User: A glutamate sits at the start of an acidic loop on Small ubiquitin-related modifier (SUMO). What does an antibody Fv need to bind the surface around it?

The target sequence is: MRSMTAEGGRNEEGVKTENNDHINLKVAGQDGSVVQFKIKRHTPLSKLMKAYCERQGLSMRQIRFRFDGQPINETDTPAQLEMEDEDTIDVFQQQTGGVY

The starting design is: VH: QVQLVQSGAEVKKPGASVKVSCKASGYTFTDHRMHWVRQAPGQGLEWMGRITPRYGDTKYAPRLQDRVTMTRDTSTSTVYMELSSLRSEDTAVYYCARQAIGGGFDYWGQGTTVTVSS VL: DVVMTQSPLSLPVTLGQPASISCKSSQSLQYSGGGYLLHWFQQRPGQSPRRLIYKASNRASGVPDRFSGSGSGTDFTLKISRVEAEDVGVYYCMQGFDSPRTFGQGTRLEIK

Advisor: That surface combines negative charges with a few nonpolar side chains. The structures and binding effects here are model predictions, so experiments might show something different. Numbering runs sequentially along each chain. Binder residues are marked heavy or light, and all others belong to the target.

User: What does light Y31->Q do to the starting design?

Advisor: It gives a poorer predicted binder. The tyrosine in CDR-L1 rests against target A79 and Q80. Losing that ring may matter, but the glutamine design cannot be placed reliably on the target. The start remains the working design.

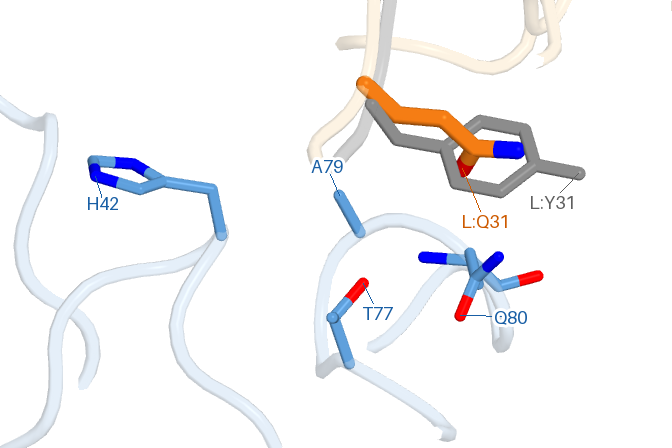
Light Y31->Q, with the old side chain gray, the new one orange, and target H42, A79 and Q80 blue. Here and below, any dashes link polar atoms that lie close in one sampled model; a bond that most other predictions lack is treated as absent in the text.

User: And heavy R33->M?

Advisor: That is a large predicted loss. This CDR-H1 arginine forms a salt bridge with target D87 and a hydrogen bond to the E82 backbone. Methionine is uncharged and probably replaces neither, though its modelled contacts are too uncertain to read.

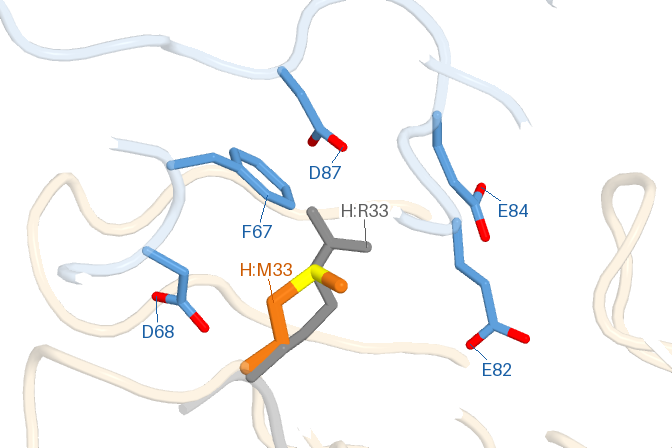
Heavy R33->M with target E82, E84 and D87.

User: How does heavy T52->V fare?

Advisor: It is a better predicted binder and becomes the working design. Threonine and valine both only graze target D68 from CDR-H2, so the benefit looks indirect. Heavy R33 gains packing on F67 and a salt bridge to D68, heavy Q99 bonds to E82, and heavy D57 no longer sits near the like-charged D87. These may outweigh the contacts lost from light L37 to A79 and from light R101 to the E82 backbone.

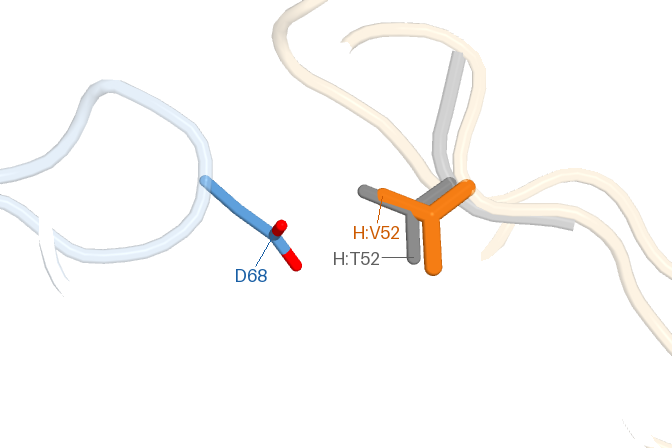
Heavy T52->V beside target D68.

User: What about heavy Y55->N?

Advisor: This design is expected to be a weaker binder. The CDR-H2 tyrosine lies against target T88 and D90 and hydrogen-bonds to D90. Asparagine seems too short for that, only brushing T88, and the neighbouring heavy R54 loses its salt bridge to D90.

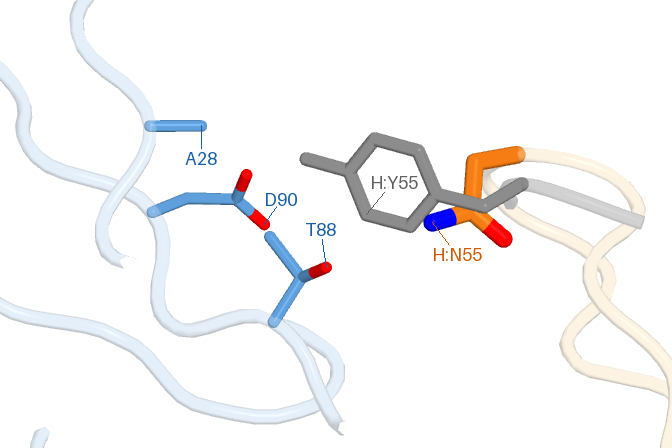
Heavy Y55->N with target A28, T88 and D90.

User: What comes of light Q30->V?

Advisor: Predicted binding is essentially unchanged, and the swap is not kept. Either side chain at this CDR-L1 position hardly reaches target H42, which may explain the tolerance.

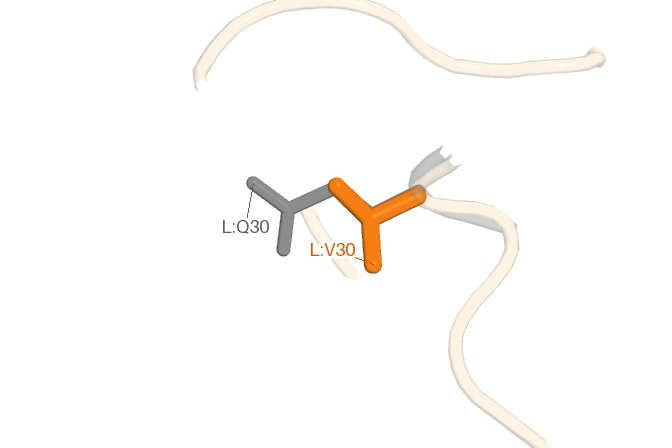
Light Q30->V, with no target residue near enough to draw.

User: And heavy K59->N?

Advisor: It is predicted to destabilize the complex. The CDR-H2 lysine lies along target E84, whereas asparagine hydrogen-bonds to it. Contacts also appear elsewhere, including a salt bridge from light D98 to R41, so contacts alone do not explain the result. Removing a positive charge beside an acidic loop may be the cost.

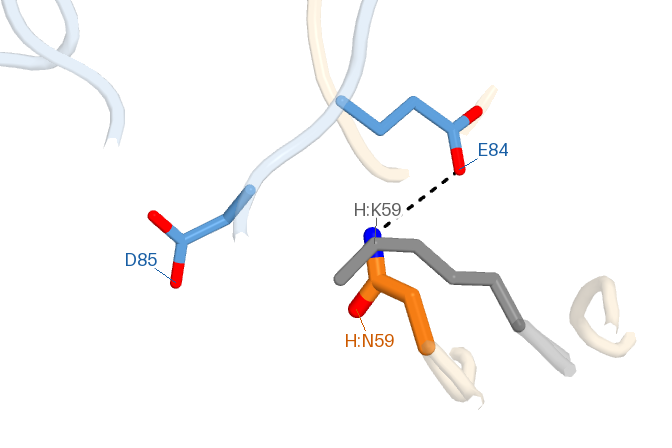
Heavy K59->N near target E84 and D85.

User: What happens with heavy R54->L?

Advisor: The swap is a predicted loss. Arginine reaches from CDR-H2 to form a salt bridge with target D90, which the nonpolar leucine scarcely meets. The bond from heavy Q99 to E82 also disappears.

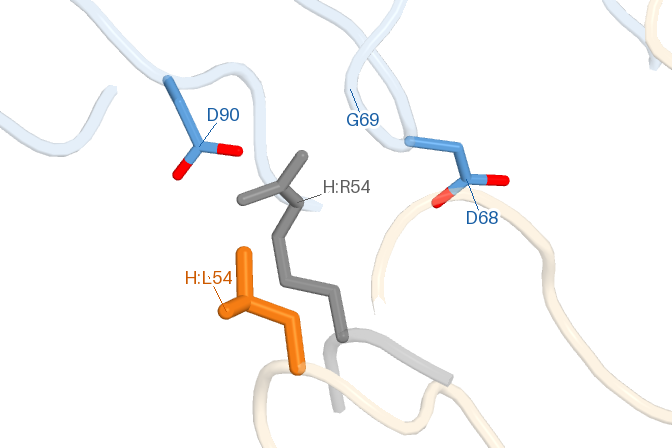
Heavy R54->L with target D68, G69 and D90.

User: How about heavy R33->Y?

Advisor: It makes a far poorer predicted binder. In the working design, the arginine leans on target F67 and D68 and pairs with the acids D68, E84 and D87. Tyrosine yields no dependable bound arrangement. Together with the methionine result, this suggests that the spot needs positive charge more than bulk.

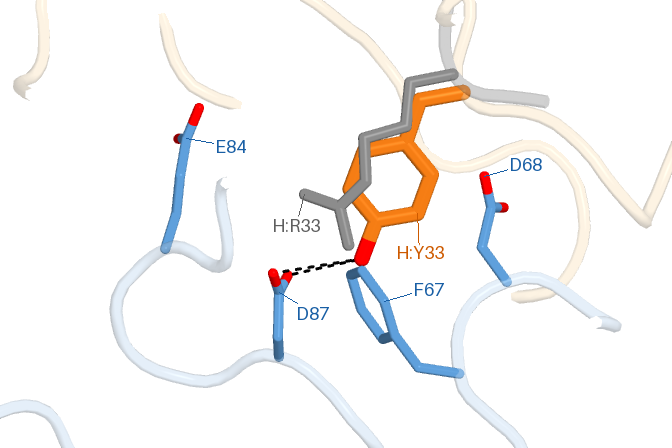
Heavy R33->Y among target F67, D68, E84 and D87.

User: And heavy R54->N?

Advisor: A weaker binder is expected. Asparagine is polar but short and neutral, and the salt bridge to target D90 gives way to a glancing contact, with nothing gained elsewhere.

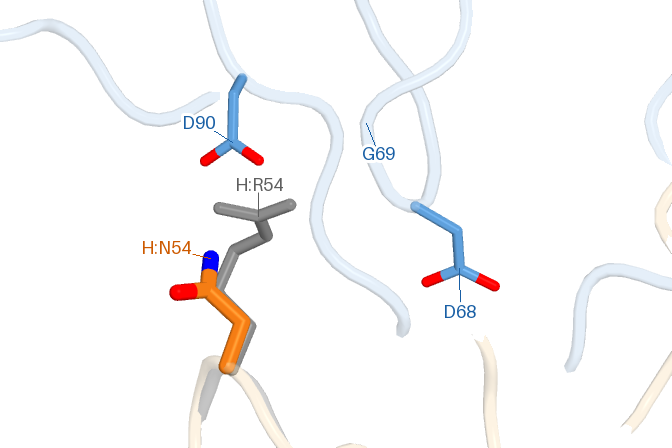
Heavy R54->N near target D68, G69 and D90.

User: What does heavy Y55->W do?

Advisor: It brings a predicted loss. Tryptophan still covers target T88 and D90 but lacks the hydrogen bond to D90. Since asparagine loses that bond too, the tyrosine hydroxyl probably matters alongside the ring.

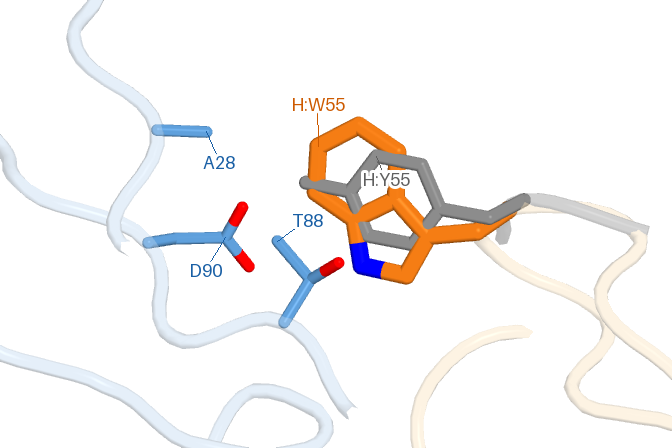
Heavy Y55->W with target A28, T88 and D90.

User: What about heavy G104->Y?

Advisor: This is predicted to destabilize the complex greatly. Both residues make only marginal contact with target E82 from CDR-H3. Heavy Q99 loses its bond to E82, while light R101 gains a salt bridge there. That exchange hardly explains so large an effect; perhaps the loop needs glycine's small size or flexibility.

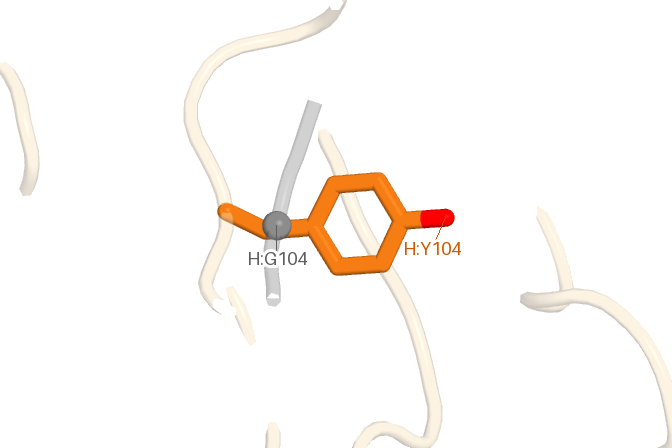
Heavy G104->Y, with no target residue in drawing range.

User: And heavy A100->E?

Advisor: It is a predicted gain, and joins heavy V52 in the working design. Alanine has no consistent target contact, and glutamate only skirts E82. The benefit may come from repositioning CDR-H3: heavy I101 now nestles against the nonpolar F67 and L81, and the heavy G102 backbone bonds to E82. Light K55 gives up its bond to the Q80 backbone.

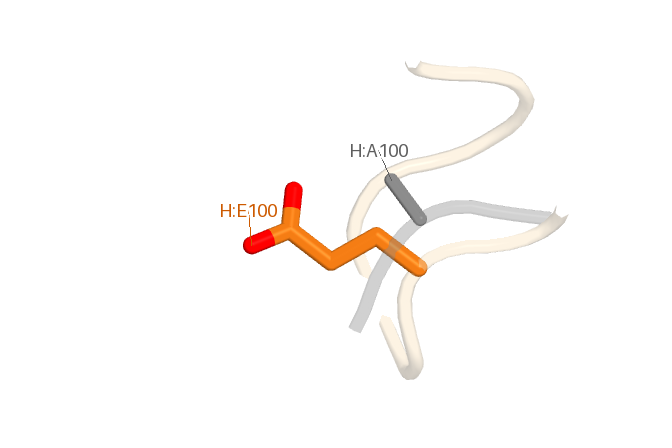
Heavy A100->E, with no target residue close enough to show.

User: How does heavy R54->S compare?

Advisor: Predicted binding stays about level, and arginine is retained. Serine loses the salt bridge to target D90 and makes no lasting contact of its own. The contacts do not explain why it is tolerated when leucine and asparagine are not. Its smaller size or the changed working design could be responsible.

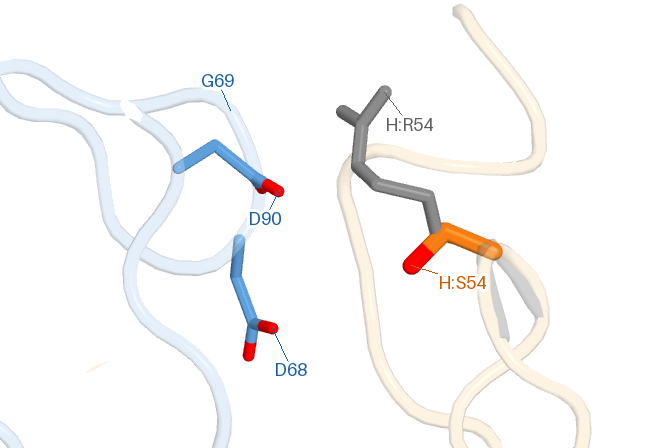
Heavy R54->S with target D68, G69 and D90.

User: What does light Y31->Q do in this working design?

Advisor: It makes little predicted difference and is not carried forward. Tyrosine's packing on target A79 and Q80 fades to a faint touch and a backbone bond to H42 goes, while the light S32 backbone gains a bond to Q80. That may compensate. The same swap is a predicted loss in the starting design, so context appears to matter.

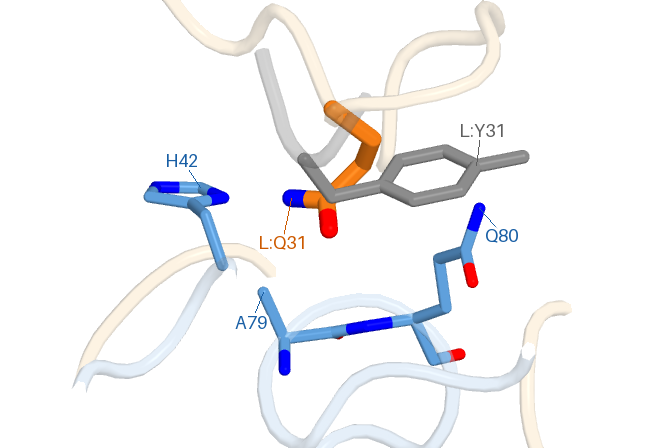
Light Y31->Q beside target H42, A79 and Q80.

User: And heavy Y55->N in this setting?

Advisor: It is again a poorer predicted binder. Tyrosine's packing and its bond to target D90 are replaced by slight contact with T88, and heavy R54 again loses its salt bridge. A new bond from heavy D31 to Q70 apparently cannot make up for them.

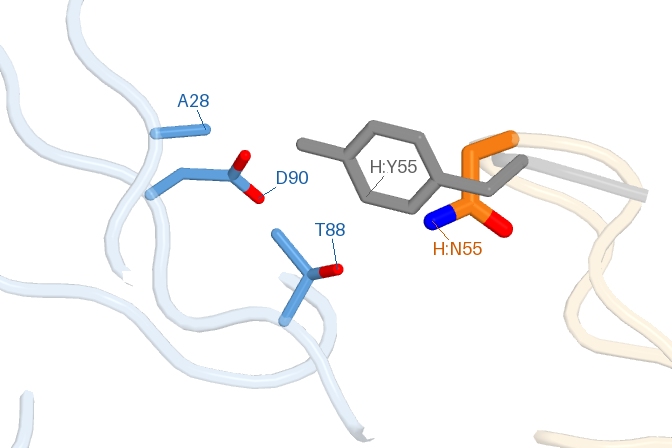
Heavy Y55->N near target A28, T88 and D90.

User: What about light G96->S?

Advisor: This is expected to be a stronger binder, and it becomes the working design. Glycine in CDR-L3 hardly meets target E82, whereas serine hydrogen-bonds to it. A small hydroxyl seems well matched to that acid. Next door, light F97 gains packing against H42.

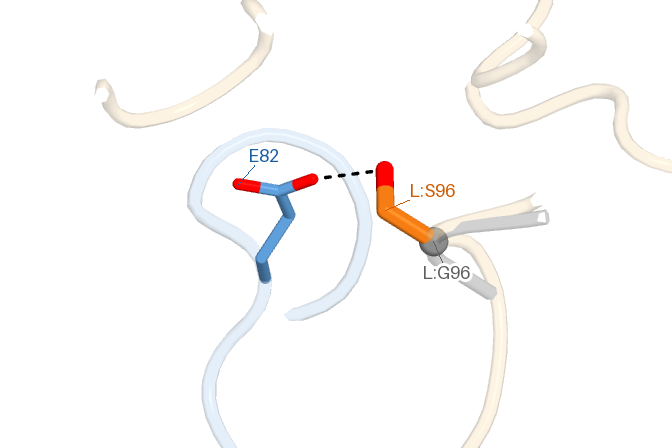
Light G96->S beside target E82.

User: And light S96->K?

Advisor: That is a predicted loss, so serine stays. Lysine lies against target E82 and forms a salt bridge with E84, but the hydrogen bond to E82 goes, as does the packing of light F97 on H42. Fit seems to count for more than added charge here.

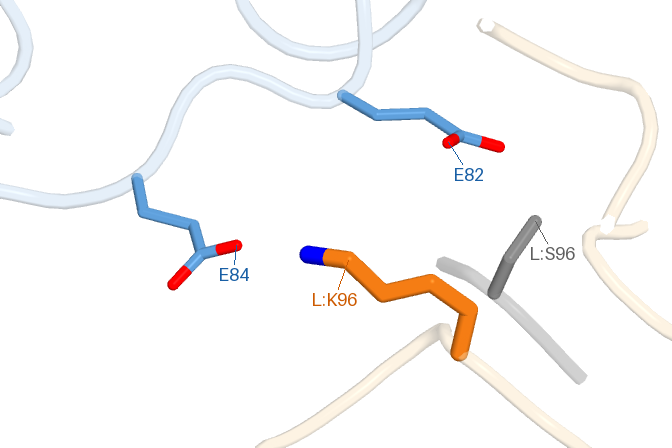
Light S96->K with target E82 and E84.

User: Which design comes out best overall?

Advisor: The one combining heavy T52->V, heavy A100->E and light G96->S. It is a far better predicted binder than the start, and its interface is modelled with confidence.

Its sequence is: VH: QVQLVQSGAEVKKPGASVKVSCKASGYTFTDHRMHWVRQAPGQGLEWMGRIVPRYGDTKYAPRLQDRVTMTRDTSTSTVYMELSSLRSEDTAVYYCARQEIGGGFDYWGQGTTVTVSS VL: DVVMTQSPLSLPVTLGQPASISCKSSQSLQYSGGGYLLHWFQQRPGQSPRRLIYKASNRASGVPDRFSGSGSGTDFTLKISRVEAEDVGVYYCMQSFDSPRTFGQGTRLEIK

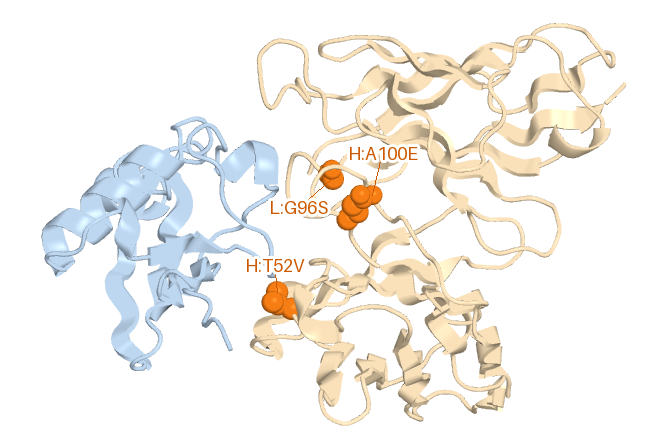
The whole final complex, with the target pale blue, the binder pale orange, and heavy V52, heavy E100 and light S96 as orange spheres.

User: So what does this target want from a binder?

Advisor: The predictions favor positive side chains facing its acids: heavy R33 against D68, E84 and D87, supported by heavy K59 and by heavy R50, which no swap tests. Target E82 suits neutral hydrogen-bond donors, supplied by light S96, heavy Q99 and the heavy G102 backbone. At T88 and D90, heavy Y55 provides the preferred ring and hydroxyl.

Packing completes the interface, with heavy I101 on F67 and L81, and light F97 on R41 and H42. Heavy V52 and heavy E100 appear to help through their neighbours. Heavy R54 and light Y31 are worth keeping, although each is replaceable in one case. The predictions argue against neutralizing heavy R33, replacing heavy Y55, putting a bulky ring at heavy G104, or trading light S96 for a long, charged side chain.